# A nanobody against a glycogen-binding domain protein

The starting design is a nanobody (VHH) that sits against an AMP-activated protein kinase glycogen-binding domain-containing protein, using its CDR loops and part of its framework.

Target sequence: MDKTNKQKNKRRKITFTLEDIEAKEVHLVGNFNDWNVGAHPMKNVGNGKWRKQLALPTGKYEYKFMVDGYWMVDPANEQTCPNCFGTYNSIVSLIV

Starting nanobody: QVQLVESGGGLVQVGGSLRLSCVVSGSVSRLSQMGWYRQAPGKRREMVADINDDDKTLYAGSVKGRFTISRDNAKKTSYLQMNNVKPEDTGVYYCRLVLTRTYWGQGTQVTVSS

Here is the predicted structure of the unmutated complex.
């Protein structure tokens, strides 16, 4: 087994946070869950703050938040990339 | 180069109204998600209002019913109508535009006084 490939497949913990949002539901949606809206509901931790922690391999990940039917990029993340709908996704890179 | 310039800030009495403008200049073919954020001294920058590509809007609970975000795509301008302002609305207001990167304006000061 290649030790370099083993290290790249190690999962890294990443926390996604959305602040200042009063909502019934907030979902983390991205290529890590095949853009499945229902796969990663975020936890309401009070005072308009929502959180979700994932363990992901190294790589580049695109995502958005879905807030009671409202799609938005991550306001705490200035990195974006275009998508096929003529809008933008947030992007995060997990590297060694 | 893309630039965002906020204007319309200033002094406003409690219960009064103020309209902020954010003009986008530069080589921009299409506006995307835009937002208004504010920062009071000693506090983090917080979301106030957001408008997405479908012209749907989202507001912070503290401003819902008092503030209205809108966008004029032809003028490449976003507006924040602030009504019934409160002392806690005091701060620097920043415009945000989402494109291939996030762009921020320099901010405009809003001060609510009695």
């Amino acid at each position: 087994m290649d030790k370099t490939n083993k290290q790249k497949n190690k999962r890294r913990k990443i926390t996604f946070t959305l602040e200042d949002i009063e909502a019934k539901e907030v979902h983390l949606v991205g290529n890590f869950n095949d853009w499945n809206v229902g796969a990663h509901p975020m936890k309401n931790v009070g005072n308009g703050k929502w959180r979700k922690q994932l363990a992901l391999p190294t790589g580049k990940y695109e995502y958005k938040f879905m807030v009671d039917g409202y799609w938005m990029v991550d306001p705490a993340n200035e990195q974006t990339c275009p998508n096929c709908f003529g809008t933008y996704n947030s992007i995060v890179s997990l590297i060694v | 180069q893309v630039q965002l310039v906020e204007s319309g800030g200033g002094l406003v009495q409690v219960g009064g109204s103020l309209r902020l403008s954010c003009v986008v200049s530069g080589s921009v073919s299409r506006l995307s998600q835009m937002g208004w954020y504010r920062q009071a001294p000693g506090k983090r920058r917080e979301m106030v209002a957001d408008i997405n590509d479908d012209d749907k809007t989202l507001y912070a609970g503290s401003v819902k019913g008092r503030f209205t975000i809108s966008r004029d795509n032809a003028k490449k301008t976003s507006y924040l109508q602030m009504n019934n302002v409160k002392p806690e609305d005091t701060g620097v207001y920043y415009c945000r535009l989402v494109l291939t990167r996030t762009y921020w304006g320099q901010g405009t000061q809003v001060t609510v006084s009695s």

All structures and binding effects described here are computed, and none has been measured in a laboratory. Numbering runs sequentially along each chain, without an antibody scheme.

The binder's CDR2 gathers around target Tyr70, with Leu58 also reaching target Ile21 and Val67. CDR1 meets target Met72 and Tyr88, while CDR3 lies against Tyr88 and hydrogen-bonds through its backbone to target Thr80. Framework Arg44 forms salt bridges with target Glu19 and Asp20. Each variant is compared with the baseline, the best design up to that point.

## CDR2 and CDR1 beside target Tyr70, Thr87 and Tyr88

The first variant has methionine in place of Asn52, histidine in place of Asp53 and leucine in place of Arg96, and is a far poorer predicted binder. The original residues rest on target Tyr70, Thr87 and Pro75, respectively. The variant cannot be placed reliably on the target, and no single substitution can be blamed.

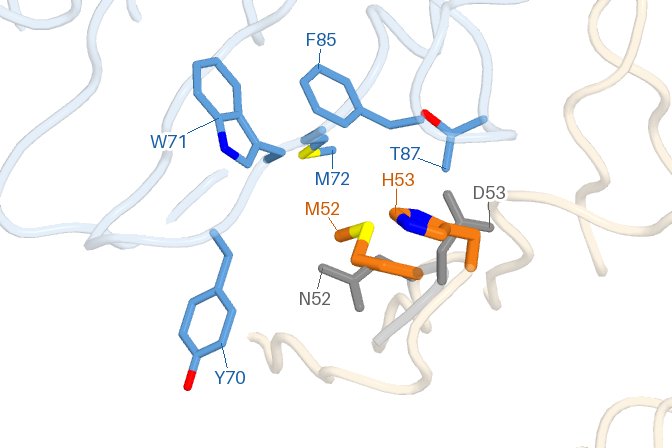
Methionine in place of Asn52 and histidine in place of Asp53 near target Tyr70 and Thr87, with old side chains gray, new ones orange and target residues blue. Here and below, any dashes link polar atoms that lie close in one sampled model; the text counts only contacts that most of the models share.

With glutamate in place of Asp53, predicted binding is essentially unchanged. The longer side chain keeps the charge and the contact with target Thr87. Binder Arg30 loses its hydrogen bond to the backbone of target Gly86, apparently at little cost.

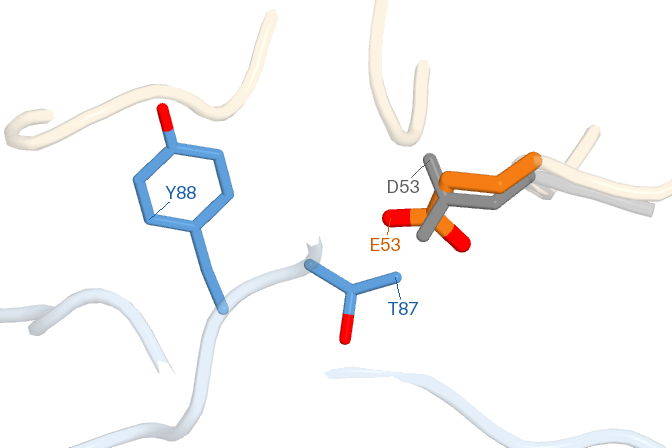
Glutamate in place of Asp53, beside target Thr87 and Tyr88.

Tyrosine in place of Asn52 is expected to reduce affinity sharply. The asparagine lies against target Tyr70 and bonds to it through its backbone. No dependable arrangement emerges for the variant, possibly because there is no room for another ring.

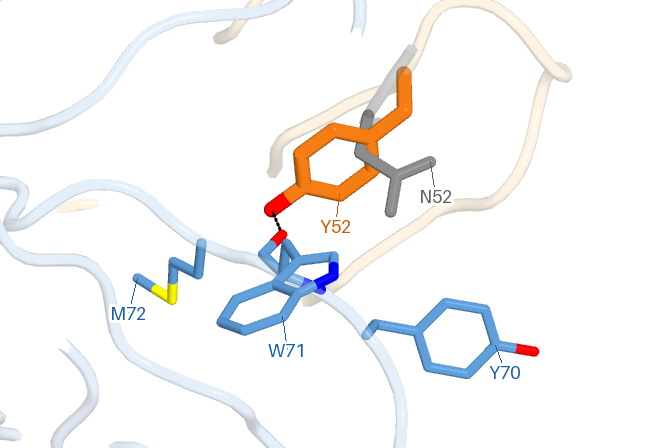
Tyrosine in place of Asn52, near target Tyr70, Trp71 and Met72.

Threonine in place of Ser32 comes out about level in the prediction. Both small hydroxyl-bearing residues lean on target Tyr88, so the added methyl group seems tolerated without being useful.

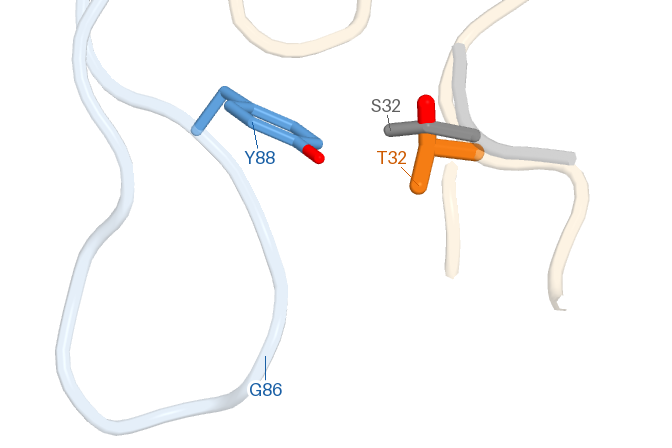
Threonine in place of Ser32, beside target Gly86 and Tyr88.

A variant with methionine in place of Asp53, alanine in place of Leu58 and valine in place of Thr100 is expected to be a much weaker binder. Its position on the target is uncertain. Alanine probably cannot fill leucine's space among target Ile21, Val67 and Tyr70, though the other substitutions, beside target Thr87 and Tyr88, may also contribute.

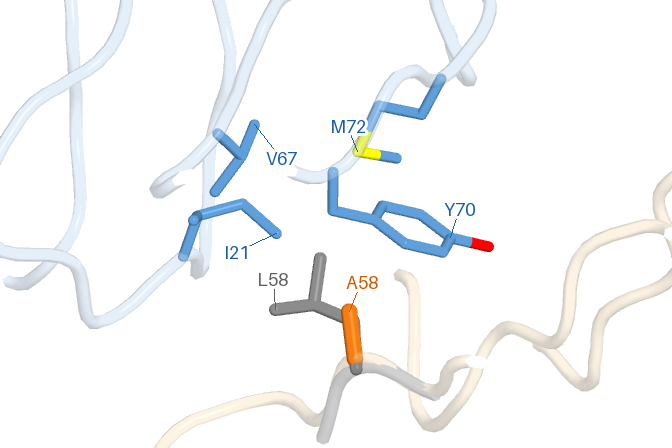
Alanine in place of Leu58, among target Ile21, Val67, Tyr70 and Met72.

## CDR3 along target Thr80 and Tyr88

Asparagine in place of Lys56, glutamine in place of Leu99 and threonine in place of Arg101 together leave predicted binding about the same. Asn56 stays against target Tyr70, and the amide of Gln99 adds a hydrogen bond to target Tyr88. Position 101, however, loses its backbone bond to target Thr80, so gain and loss may cancel. The starting design remains the baseline.

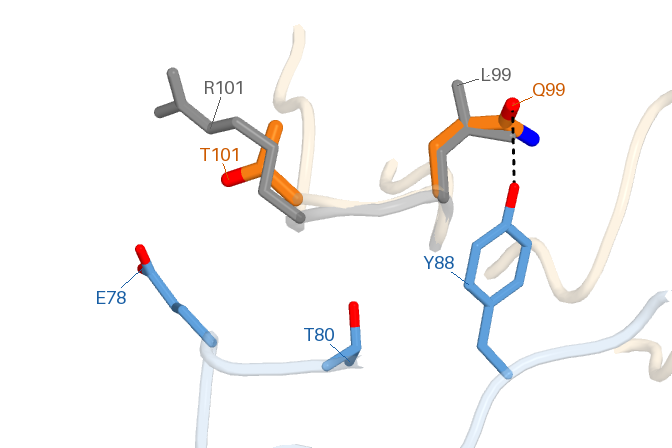
Glutamine in place of Leu99 and threonine in place of Arg101, near target Glu78, Thr80 and Tyr88.

Asparagine in place of Lys56 and glutamine in place of Leu99, now with glutamate in place of Thr100, come out ahead in the prediction. Gln99 again bonds to target Tyr88, while Glu100 leaves that ring but keeps the backbone bond to target Thr80. The advantage over the previous variant could come from adding Glu100, retaining Arg101, or both. All three substitutions enter the baseline.

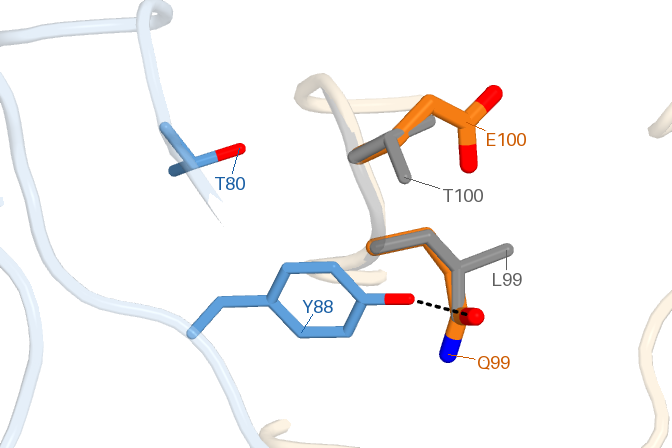
Glutamine in place of Leu99 and glutamate in place of Thr100, beside target Thr80 and Tyr88.

## The CDR loops across the target's strands

With methionine in place of Gln33, methionine in place of Ile51 and tyrosine in place of Asp53, predicted binding is greatly reduced. Met33 touches target Val73 but lacks the amide that bonded to its backbone, and it leaves target Met72. Positions 51 and 53 keep their contacts. Elsewhere, the links from binder Arg44, Val98 and Glu100 to target Asp20, Val73 and Thr80, respectively, disappear, suggesting a wider disturbance.

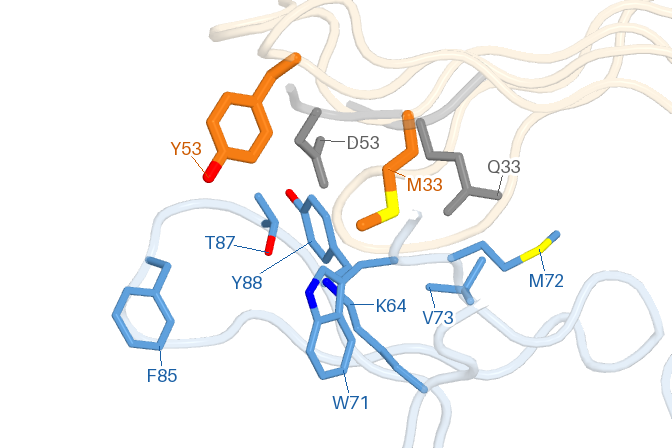
Methionine in place of Gln33 and tyrosine in place of Asp53, near target Met72, Val73 and Thr87.

Isoleucine in place of Leu58 gives a poorer predicted binder. It still meets target Ile21, Val67 and Tyr70, but misses Met72, which leucine reaches in this baseline. The two are similarly hydrophobic, so isoleucine's branching nearer the backbone probably fits this arrangement less well.

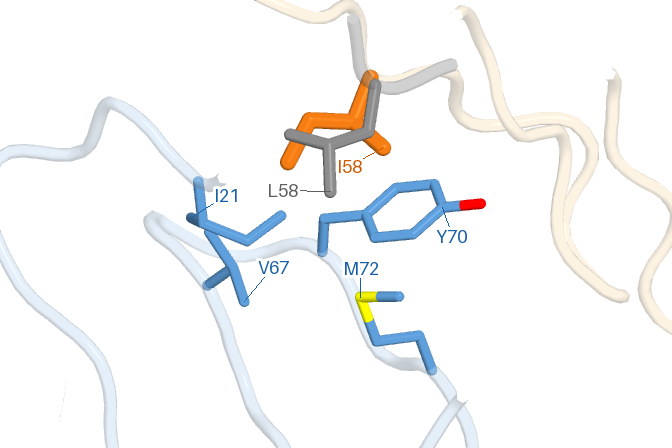
Isoleucine in place of Leu58, among target Ile21, Val67, Tyr70 and Met72.

Aspartate in place of Thr57, arginine in place of Gln99 and proline in place of Thr102 come out far behind in the prediction. In the baseline, Thr57 only grazes target Tyr70, Gln99 bonds to target Tyr88, and Thr102 pairs backbone to backbone with target Glu78. Proline has no backbone NH and could disrupt that pairing, but there is no trustworthy structure of the variant to confirm this.

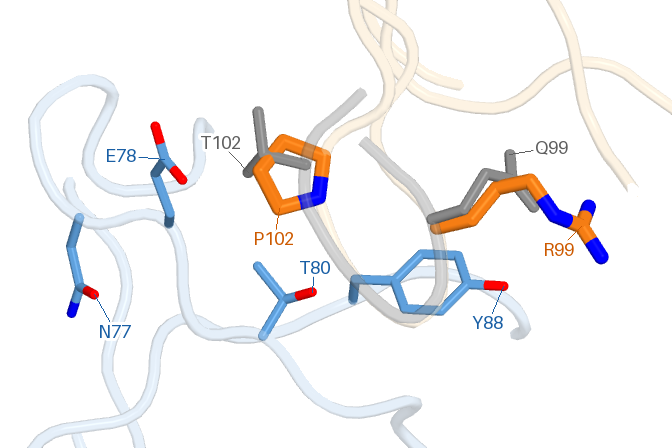
Arginine in place of Gln99 and proline in place of Thr102, near target Glu78, Thr80 and Tyr88.

Alanine in place of Ser32 is expected to reduce affinity. It still rests on target Tyr88, so the contacts do not explain the loss. Since threonine is tolerated here, the hydroxyl group may matter.

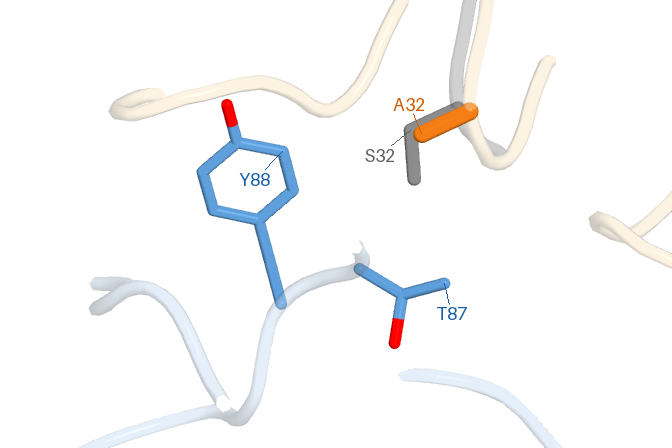
Alanine in place of Ser32, beside target Thr87 and Tyr88.

## CDR2 around target Tyr70 and Met72

Valine in place of Asp50 is expected to enhance affinity, and it joins the baseline. Aspartate hydrogen-bonds to target Tyr70, whereas valine only brushes target Met72 and Pro75. Around it, binder Tyr37 gains a bond to the backbone of target Pro75, binder Met47 settles on that proline, and binder Gln33 shifts its packing from Met72 to Val73.

Binder Arg44 also loses its salt bridge with target Asp20, and binder Ile51 its backbone bond to Tyr70. Removing a charge beside a hydrophobic surface plausibly lets the nanobody reseat in a way that outweighs these losses.

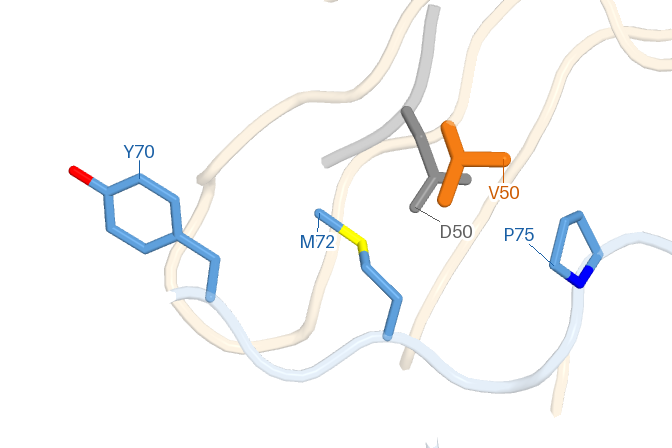
Valine in place of Asp50, near target Tyr70, Met72 and Pro75.

Combining methionine in place of Leu58, lysine in place of Arg96 and histidine in place of Arg101 makes a much poorer predicted binder. Arg96 now bonds to the backbone of target Asp74, Pro75 and Asn77, while lysine, lacking the broad guanidinium group, holds only Pro75. Met58 trades target Ile21 for Tyr70, His101 finds no lasting contact, and binder Gln99 loses its bond to target Tyr88. The reduced network at position 96 is a plausible cause, though it is not isolated.

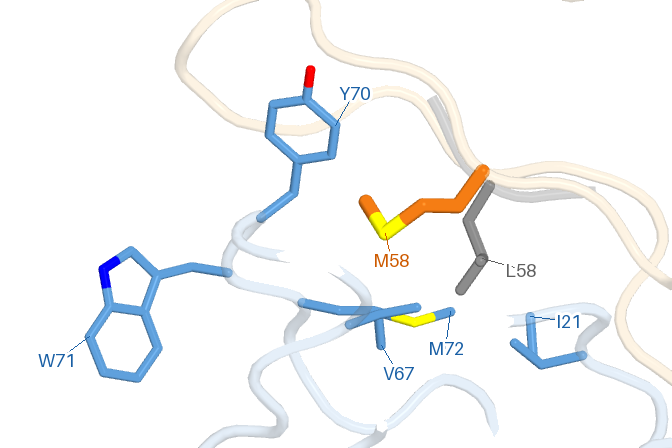
Methionine in place of Leu58, among target Ile21, Val67, Tyr70 and Met72.

For glycine in place of Asn52, methionine in place of Leu58 and aspartate in place of Glu100, predicted binding is steeply reduced. Asn52 in this baseline bonds to the backbone of target Trp71 and lies against target Met72, and glycine does neither. Met58 loses target Ile21, while position 100 remains peripheral. The missing asparagine may matter most, but the effects cannot be separated.

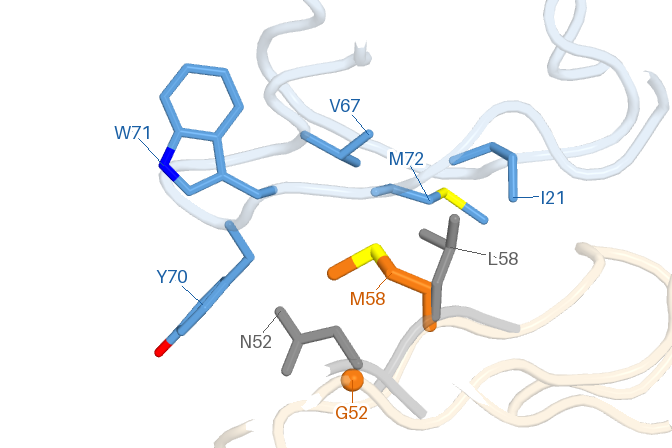
Methionine in place of Leu58 and glycine in place of Asn52, near target Val67, Trp71 and Met72.

Isoleucine in place of Leu58, made in the baseline carrying Val50, is expected to give a stronger binder and is carried forward. It exchanges target Ile21 for Tyr70 while holding Val67 and Met72. Binder Gln33 and Val50 also close on Met72, and the backbone of binder Ser62 bonds to target Asp20, although bonds to the backbones of target Val73 and Pro75 are lost.

The same substitution comes out behind in the prediction when position 50 is aspartate. Valine there apparently changes which shape fits at position 58.

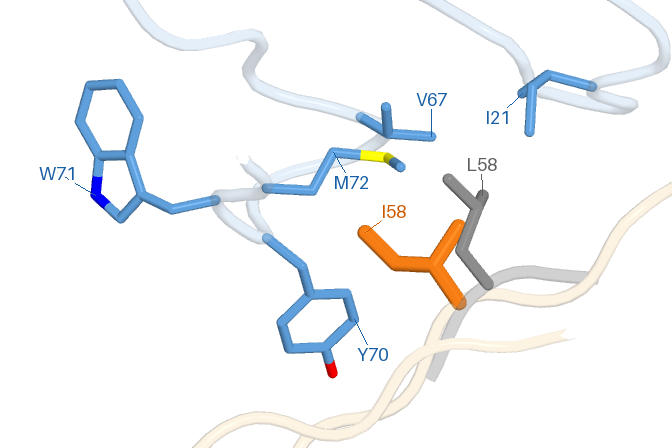
Isoleucine in place of Leu58, with target Val67, Tyr70, Trp71 and Met72.

## The edges of CDR2 and CDR3

Phenylalanine in place of Tyr59 leaves predicted binding much as it is. Either ring only skims target Asp20 and Ile21, so the hydroxyl seems to contribute little. The baseline keeps tyrosine.

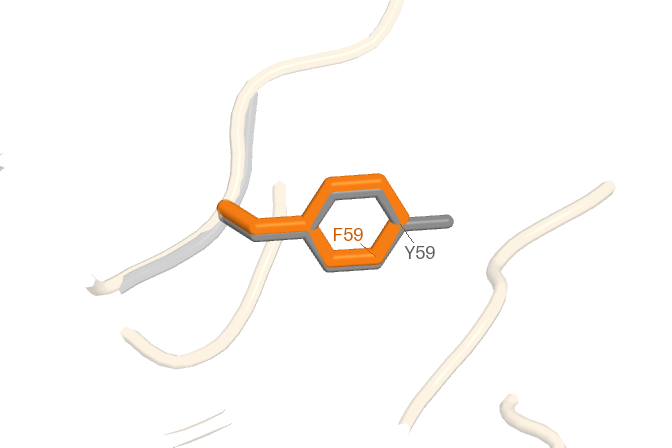
Phenylalanine in place of Tyr59, with no target residue near enough to be drawn.

Lysine in place of Arg101 is expected to make little difference to affinity. The positive charge remains, while the backbone bond to target Thr80 fades to a light touch, suggesting that this bond is dispensable here. Arginine stays.

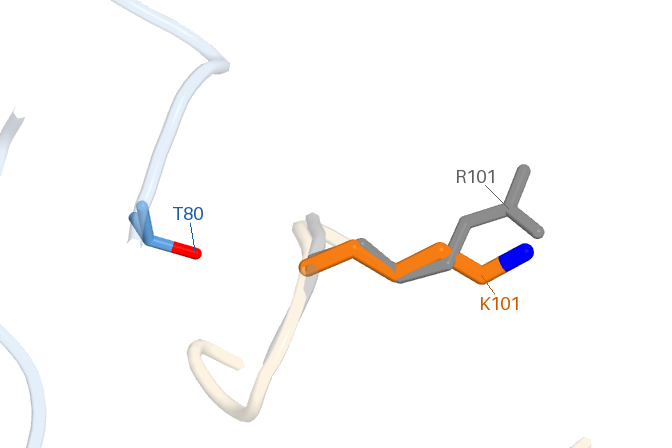
Lysine in place of Arg101, beside target Thr80.

A variant with serine in place of Thr57, histidine in place of Glu100 and lysine in place of Thr102 falls far behind in the prediction. Positions 57 and 100 make only glancing contacts before and after. Lys102 still lies on target Glu78 but loses threonine's bond to its backbone. Binder Arg96 also releases target Asn77, and binder Val98 leaves target Thr80, so CDR3 may be loosening more generally.

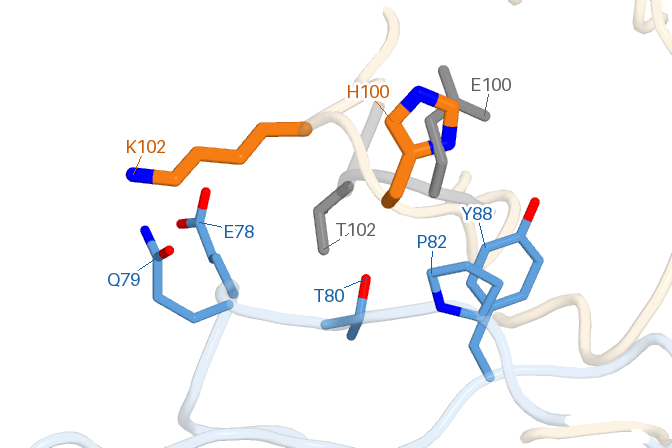
Lysine in place of Thr102 and histidine in place of Glu100, near target Glu78, Thr80, Pro82 and Tyr88.

## The interface as a whole

The best design carries Val50, Asn56, Ile58, Gln99 and Glu100. It is a far better predicted binder than the starting design, and its interface is modelled with confidence.

Final nanobody: QVQLVESGGGLVQVGGSLRLSCVVSGSVSRLSQMGWYRQAPGKRREMVAVINDDDNTIYAGSVKGRFTISRDNAKKTSYLQMNNVKPEDTGVYYCRLVQERTYWGQGTQVTVSS

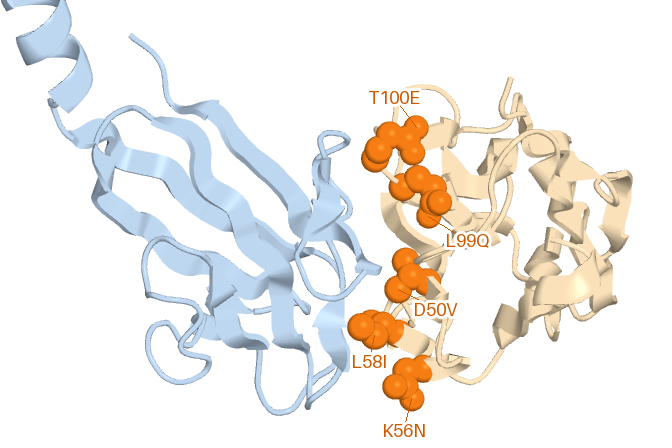
The whole final complex, with the target pale blue, the binder pale orange and side chains that differ from the start as orange spheres.

The predictions favor hydrophobic cover over target Val67, Tyr70, Met72 and Pro75, supplied by binder Tyr37, Met47, Val50 and Ile58, with isoleucine preferred only alongside Val50. They also favor polar side chains that reach the target's backbone: Asn52 to Trp71, Arg96 to Asp74 and Asn77, and Thr102 to Glu78. Target Tyr88 is suited by a small hydroxyl-bearing residue at binder position 32, together with Val98 and Gln99, although Gln99 shows a predicted benefit only in company with Asn56 and Glu100.

Conservative substitutions at binder positions 53, 59 and 101 appear tolerated. The predictions argue against a bulky ring at 52 and alanine at 32. Less directly, because the evidence comes from combined substitutions, they discourage shrinking positions 52 or 58 and replacing Gln33, Arg96 or Thr102.